# Antibody Fv variants against stage V sporulation protein S

Target, bacterial stage V sporulation protein S: MEVLKVSAQSNPKSVAGALTAILREKGSAEIQAVGAGAVNQAVKAIAITRGFIAPNGVDLVTVPAFVEITIDGEERTAIKFIVEPR

Starting Fv: VH: EVQLVQSGAEVKKPGASVKVSCKASGYTFTRHWIHWVRQAPGQGLEWIGGIYAKNGDTKYRQKFQGRVTMTADTSTSTVYMELSSLRSEDTAVYYCARFLMPIKPRSKSEWEDVWGQGTLVTVSS VL: DVQVTQSPSSLSASVGDRVTITCRSSQSIPPELLRFAISWYLHKPGKAPQLLIYELSRRASGVPDRFSGSGSGTDFTLTISSLQPEDFATYYCMQKDDYSFTFGQGTKVEIK

Predicted complex (target, then binder):
């Protein structure tokens, strides 16, 4: 499964472009964010993507969940966002 | 067959309001936005705003904010656009449209841009 | 608000000519979003607008190969490789942004 990893420094519009591309090819997408800044950028990106897609008929929803990931040998708790059409 | 059928031509005086209807058929009304676009004589196409039929969410171009109201009636699959405080420059053909759905369409009809036939609104003294 | 300008505002051409129409956005669109923002429409008097190109370069259903779209940065182009009699019309680009849409002012293609 293709996963978009987002950081606090990510540009929400760039992430929205990548997210839109995945949704067009796969029908759903997963975003992972570690920390409050990354979560903020991920939520902004989802909102931007919805504004591009919903007026053309497809509304988007997201389901957040905790996920454990490994960064540099250490386990970290991240938020994953499952983004899909309603 | 997907269709958008609009109400008939209107003649109004400056300062009045007009309410144009757009009846949808042939698709799941509540899955889609309906948009309104106008063309004044000698002018280009101008997007006015749109409405999401399921919950009535709207987005209006700033120029029309405060003068336009869009509503949807899911029981009749009809969208309405009301424009108030009419001026002569509001004379135009008004179209409703459902834009094509490029992501995960559920039917062939969602691969199509669908436009109403247009409604002439004339504002004259 | 996004502003979109087209050039030329009108042109005269003969059947078989290659025609190029350009539109320019007042806002820079990040490359990742660019291809989702731009559409092109054909409009003839007394008829509803007809979608030609969506997502920058994808042809709508039933649109002939002679129509193509491209662009980068703030500049977008519609090309008709060999103009046919039915192509004499007014063409509009449309840019979408956050729930909204902006049409260019149009380019009228007339018979020479």
């Amino acid at each position: 499964m293709e996963v978009l990893k987002v950081s606090a420094q990510s540009n929400p519009k760039s992430v929205a472009g990548a997210l839109t591309a995945i949704l067009r090819e796969k029908g759903s997408a997963e975003i992972q964010a570690v920390g409050a800044g990354a979560v903020n950028q991920a939520v902004k990106a989802i909102a931007i993507t919805r504004g591009f897609i919903a007026p053309n008929g497809v509304d988007l929803v997201t389901v957040p969940a905790f996920v454990e990931i490994t960064i540099d040998g250490e386990e970290r708790t991240a938020i994953k966002f499952i983004v899909e059409p309603r | 067959e997907v269709q958008l059928v609009q109400s008939g031509a209107e003649v109004k005086k400056p300062g009045a309001s007009v309410k144009v209807s757009c009846k949808a058929s042939g698709y799941t009304f509540t899955r889609h936005w309906i948009h309104w676009v106008r063309q004044a004589p000698g002018q280009g196409l101008e997007w006015i705003g749109g409405i999401y039929a399921k919950n009535g969410d709207t987005k209006y171009r700033q120029k029309f904010q405060g003068r336009v109201t869009m509503t949807a009636d899911t029981s009749t699959s009809t969208v309405y656009m009301e424009l108030s405080s009419l001026r002569s420059e509001d004379t135009a053909v008004y179209y409703c449209a459902r834009f094509l759905m490029p992501i995960k369409p559920r039917s062939k009809s969602e691969w199509e841009d669908v436009w109403g036939q247009g409604t002439l609104v004339t504002v004259s003294s | 608000d996004v502003q979109v300008t087209q050039s030329p505002s009108s042109l005269s051409a003969s059947v078989g000519d290659r025609v190029t129409i350009t539109c320019r956005s007042s806002q820079s669109i990040p490359p990742e979003l660019l291809r989702f923002a731009i559409s092109w429409y054909l409009h003839k008097p007394g008829k509803a607008p007809q979608l030609l190109i969506y997502e920058l370069s994808r042809r709508a259903s039933g649109v002939p190969d002679r129509f193509s779209g491209s662009g980068s940065g703030t500049d977008f182009t519609l090309t008709i490789s060999s103009l046919q009699p039915e192509d004499f019309a007014t063409y509009y680009c449309m840019q979408k942004d956050d729930y909204s849409f902006t049409f260019g002012q149009g380019t009228k293609v007339e018979i020479k």

Binder residues carry H: (heavy chain) or L: (light chain), and target residues have no prefix. Numbering is sequential along each chain.

The site comprised two helical stretches, K13–R24 and I48–I53, and the A54–V58 loop. Initially, CDR-L1 lay along the first stretch, L:E55 formed a salt bridge with R24, and CDR-L3 met the second stretch and the loop. CDR-H1 and CDR-H3 also engaged this loop.

Structures and binding changes alike were computed, not measured in the laboratory. Each mutant was compared with its parent, the best design up to that point.

## 1. L:R58→Q

When L:R58→Q was modeled, the stability of the complex was essentially unaffected. In CDR-L2, the arginine had sat near the similarly charged R24, whereas glutamine made no persistent contact. Any repulsion apparently cost little, and the parent was retained.

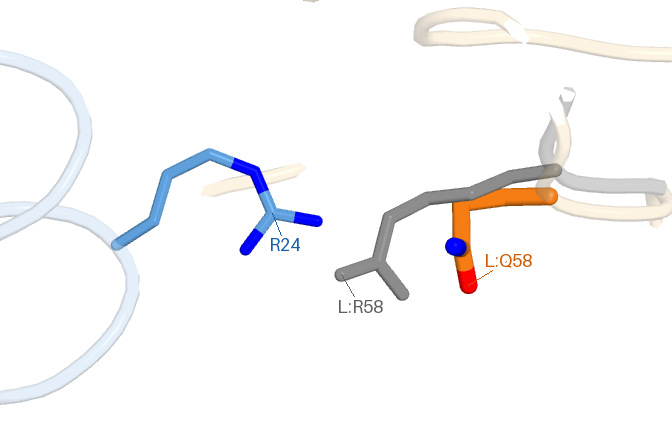
L:R58→Q beside R24, with the old side chain gray, the new one orange and the target residue blue. Throughout, dashed lines are the polar contacts of just the one model drawn; the description keeps to bonds found in a majority of the models.

## 2. H:L100→F

The prediction placed H:L100→F level with the parent, which was kept. Both residues hydrogen-bonded to N56 through the CDR-H3 backbone, an interaction to which an aromatic side chain would be expected to add little.

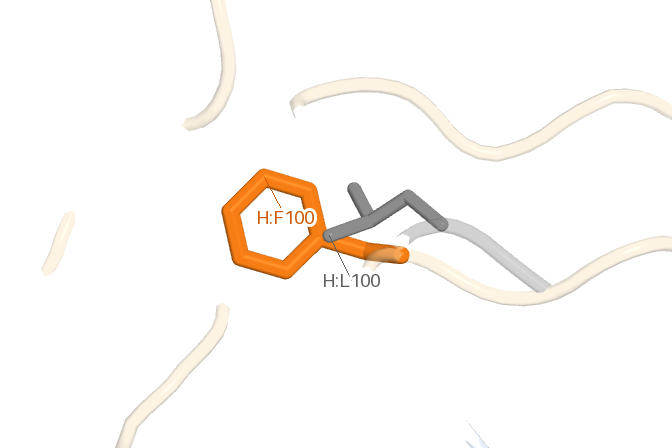
H:L100→F, with no target residue near enough to draw.

## 3. H:R31→D

Given H:R31→D, the binder was expected to bind no differently, and the mutation was set aside. This CDR-H1 position grazed G57 before, and G57 and V58 afterward, probably too peripherally for charge reversal to matter. New contacts from L:F36 and L:A37 to F52 brought no evident benefit.

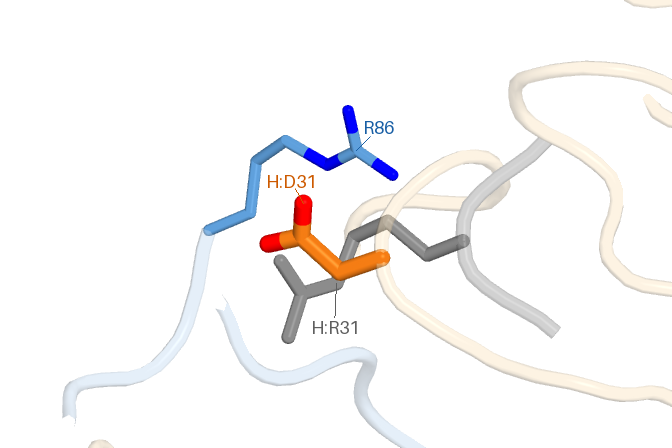
H:R31→D, shown with R86.

## 4. L:F101→M

When L:F101→M was modeled, the complex was stabilized, and this mutant became the parent. Both CDR-L3 side chains rested against P55, but L:A37 now reached F52 and L:Y99 reached A54. Flexible methionine may have fitted around the proline more easily than a rigid ring, letting its neighbors settle.

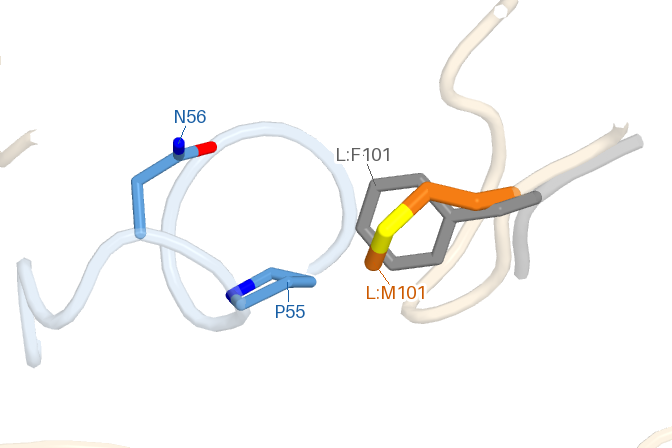
L:F101→M beside P55 and N56.

## 5. H:L100→G

The prediction put H:L100→G far below the parent, and it was discarded. The backbone hydrogen bond to N56 survived, but surrounding contacts shifted: H:M101 lost G57 to H:H32, while H:K104 lost P85 to H:I103 and formed a backbone hydrogen bond with L23. Since leucine and phenylalanine both served here, a bulky side chain probably supported the shape of CDR-H3.

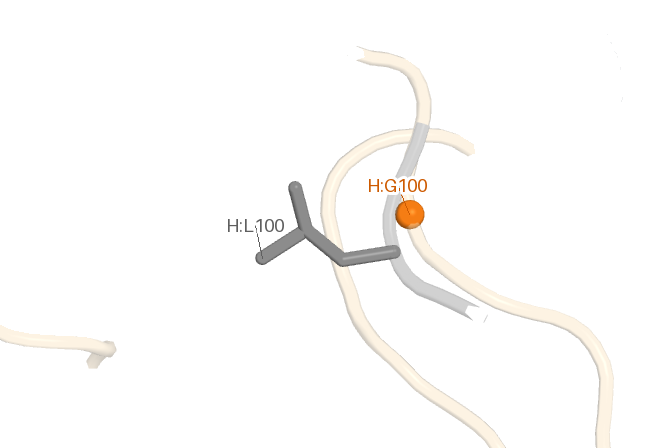
H:L100→G, with no target residue within drawing range.

## 6. H:P105→G

With H:P105→G, the binder was expected to bind worse, so proline stayed. Neither residue contacted the target consistently. However, H:P102 left N56 and H:I103 left L23 and R24, while H:K104 gained contacts along R24–K26. Proline's rigidity may have held the preceding CDR-H3 residues in place.

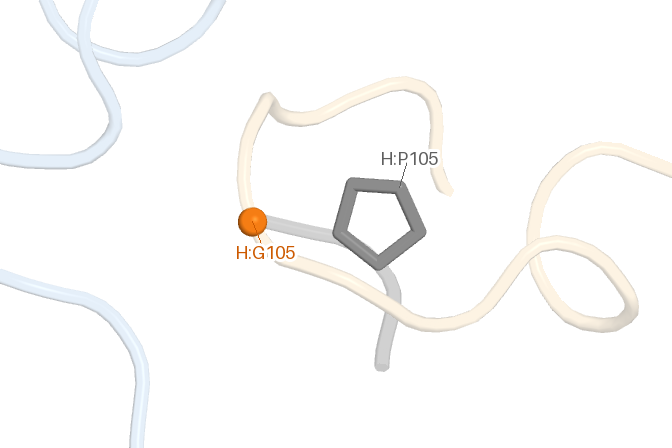
H:P105→G, with the old binder overlaid on the new pose and no target residue close enough to show.

## 7. L:I29→L

Modeling L:I29→L gave a more stable complex, and the mutation was carried forward. Isoleucine had made no lasting contact from CDR-L1, whereas leucine lay against K13 and F52. The S14 contact also passed from L:E32 to L:P30. Moving the branch point outward presumably helped the side chain reach the lysine's aliphatic stem and the aromatic ring.

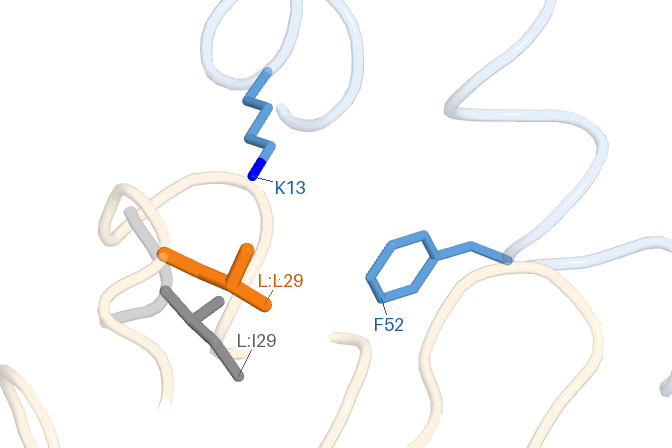
L:I29→L beside K13 and F52.

## 8. L:Y99→V

The computed ranking placed L:Y99→V far below the parent, which was retained. In CDR-L3, tyrosine had covered G51, A54 and P55. Valine preserved the backbone hydrogen bond with G51 and still touched G51 and P55, but lost A54. It was probably too small to replace a flat ring across this helix-to-loop junction.

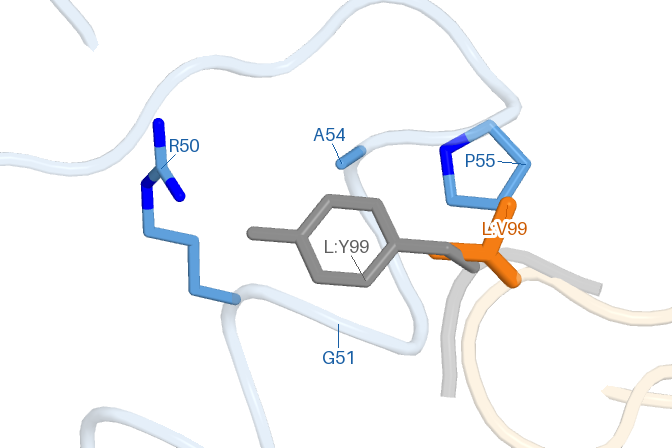
L:Y99→V with R50, G51, A54 and P55.

## 9. H:K104→P

Given H:K104→P, the binder was predicted to bind more weakly, and lysine was kept. Lysine had lain against G27 and P85, whereas proline met R24 and G27. Elsewhere, the H:Y52–D59 hydrogen bond and H:M101–G57 contact disappeared, while H:H32, H:F99 and H:I103 gained contacts. Proline may have forced a less suitable CDR-H3 conformation.

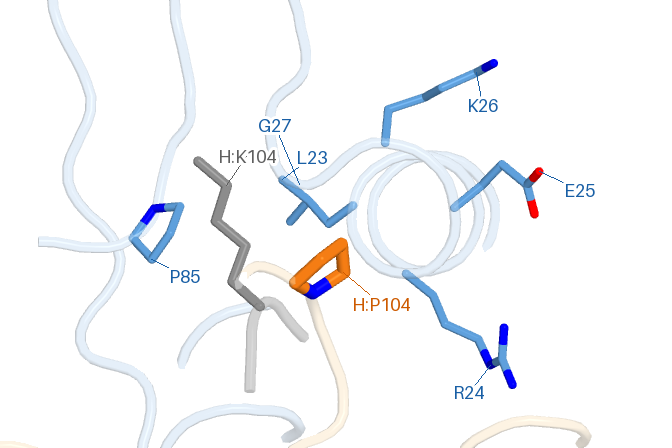
H:K104→P with L23–G27 and P85.

## 10. H:M101→F

When H:M101→F was modeled, the complex was destabilized, and the mutation was dropped. Both CDR-H3 side chains contacted G57 and V58, and H:P102 additionally reached R24 in the mutant. The contacts did not explain the decline, although a rigid ring may have conformed less well to this loop.

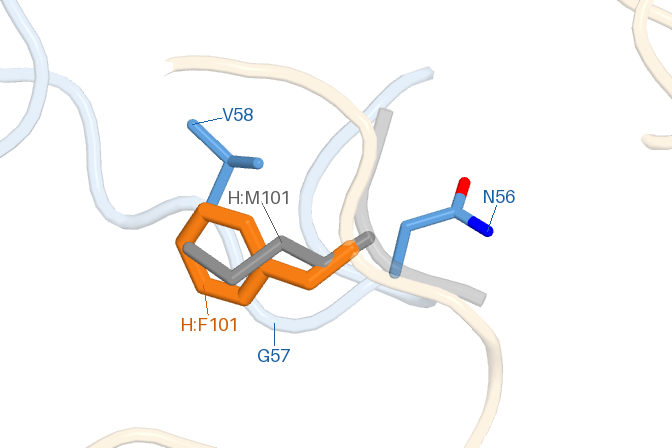
H:M101→F beside N56, G57 and V58.

## 11. H:Y52→D

The prediction ranked H:Y52→D above the parent, which it replaced. In CDR-H2, tyrosine had touched and hydrogen-bonded to D59, whereas aspartate made no persistent contact. The contacts therefore left the gain unexplained. One possibility was that the negative charge eased repulsion between nearby H:K54 and R86.

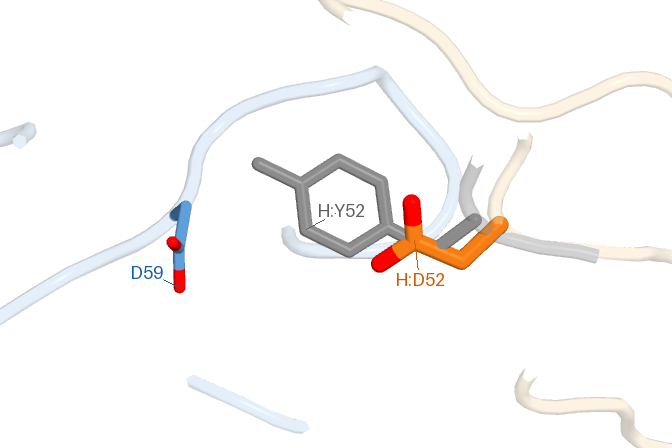
H:Y52→D, shown with D59.

## 12. L:F36→Y

With L:F36→Y, the binder was expected to bind about as well as before, and the parent stood. Either ring at this CDR-L1 position rested on T20 and A21, suggesting that the hydroxyl added nothing useful against the helix.

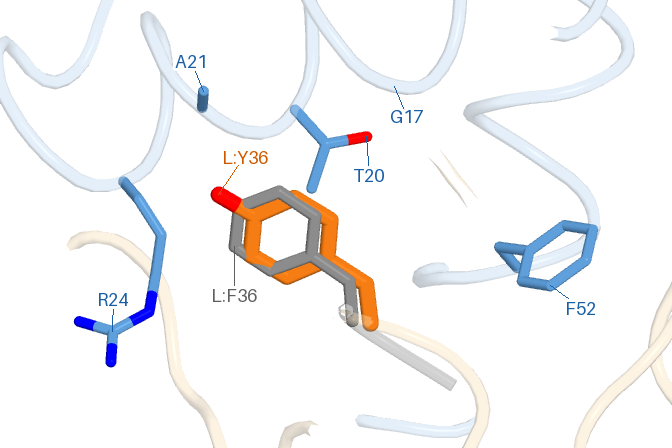
L:F36→Y with G17, T20, A21, R24 and F52.

## 13. L:E32→Q

Modeling L:E32→Q left the complex about as stable, so glutamate remained. It had touched G17 from CDR-L1, and glutamine touched both S14 and G17. Neither partner was charged, which may explain why neutralizing the side chain mattered little.

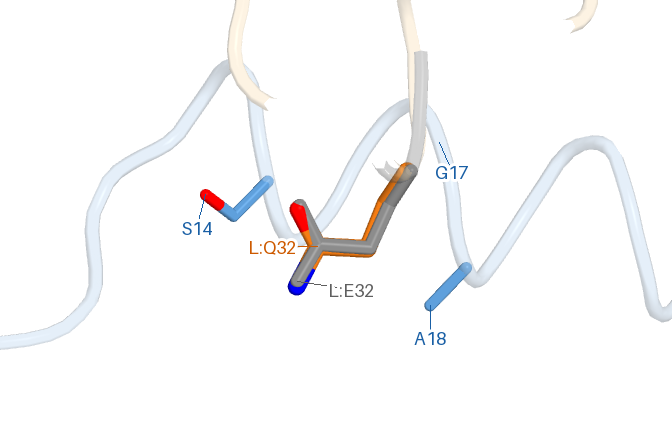
L:E32→Q beside S14, G17 and A18.

## 14. H:F99→Y

The computed ranking put H:F99→Y level with the parent, and it was not adopted. Phenylalanine in CDR-H3 had only brushed N56, and tyrosine only brushed P55 and N56. The added hydroxyl found no hydrogen-bonding partner on the target.

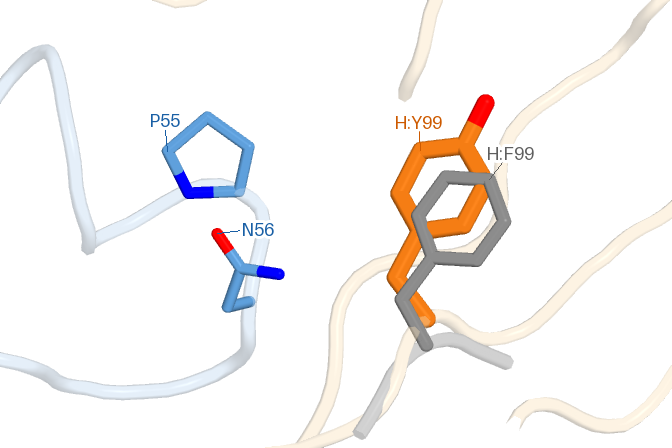
H:F99→Y near P55 and N56.

## 15. L:L29→F

Given L:L29→F, the binder was predicted to bind much the same, and leucine was retained. In this parent, leucine contacted K13, while phenylalanine contacted F52 instead. One nonpolar contact apparently substituted for the other.

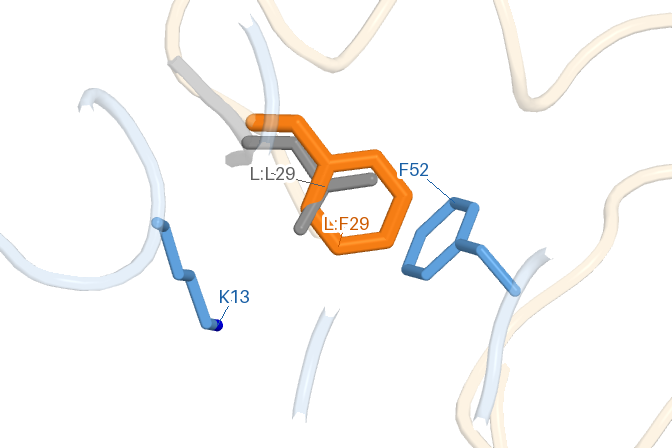
L:L29→F beside K13 and F52.

## The best design and what the predictions favor

The best design carried L:F101→M/L:I29→L/H:Y52→D. Its interface was modeled with confidence, and its predicted binding ranked far above that of the starting Fv.

Final Fv: VH: EVQLVQSGAEVKKPGASVKVSCKASGYTFTRHWIHWVRQAPGQGLEWIGGIDAKNGDTKYRQKFQGRVTMTADTSTSTVYMELSSLRSEDTAVYYCARFLMPIKPRSKSEWEDVWGQGTLVTVSS VL: DVQVTQSPSSLSASVGDRVTITCRSSQSLPPELLRFAISWYLHKPGKAPQLLIYELSRRASGVPDRFSGSGSGTDFTLTISSLQPEDFATYYCMQKDDYSMTFGQGTKVEIK

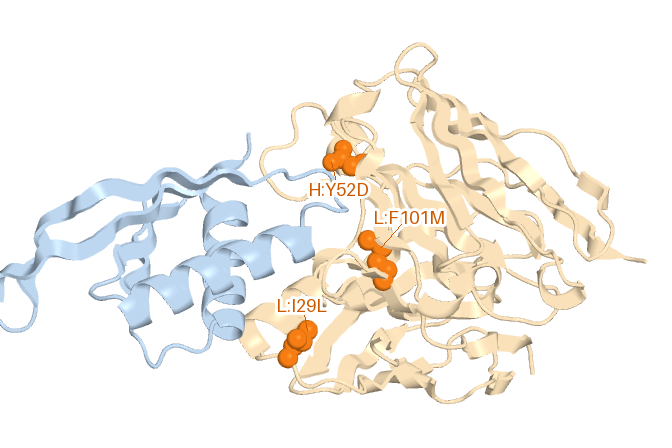
The whole final complex, with the target pale blue, the binder pale orange and side chains differing from the start as orange spheres.

The predictions favor close coverage of G51–V58. This surface suited a broad aromatic ring at L:99 and methionine over phenylalanine at both L:101 and H:101. H:W33 and H:H35 hydrogen-bonded to the backbone of A54 and P55, respectively, and L:K96 to N56, although these binder residues were not varied.

Along K13–R24, the models favor mainly nonpolar packing, with leucine or phenylalanine at L:29 and either tested ring at L:36. L:L33, H:I103 and the L:E55 salt bridge also engaged this helix but were not tested by mutation.

CDR-H3 appeared to need bulk at H:100 and proline at H:105 to hold its shape. At H:52, aspartate was preferred to tyrosine despite losing a hydrogen bond. Charge changes at H:31, L:32 and L:58 made little difference. The predictions argue against glycine at H:100 or H:105, proline at H:104 and a small branched residue such as valine at L:99.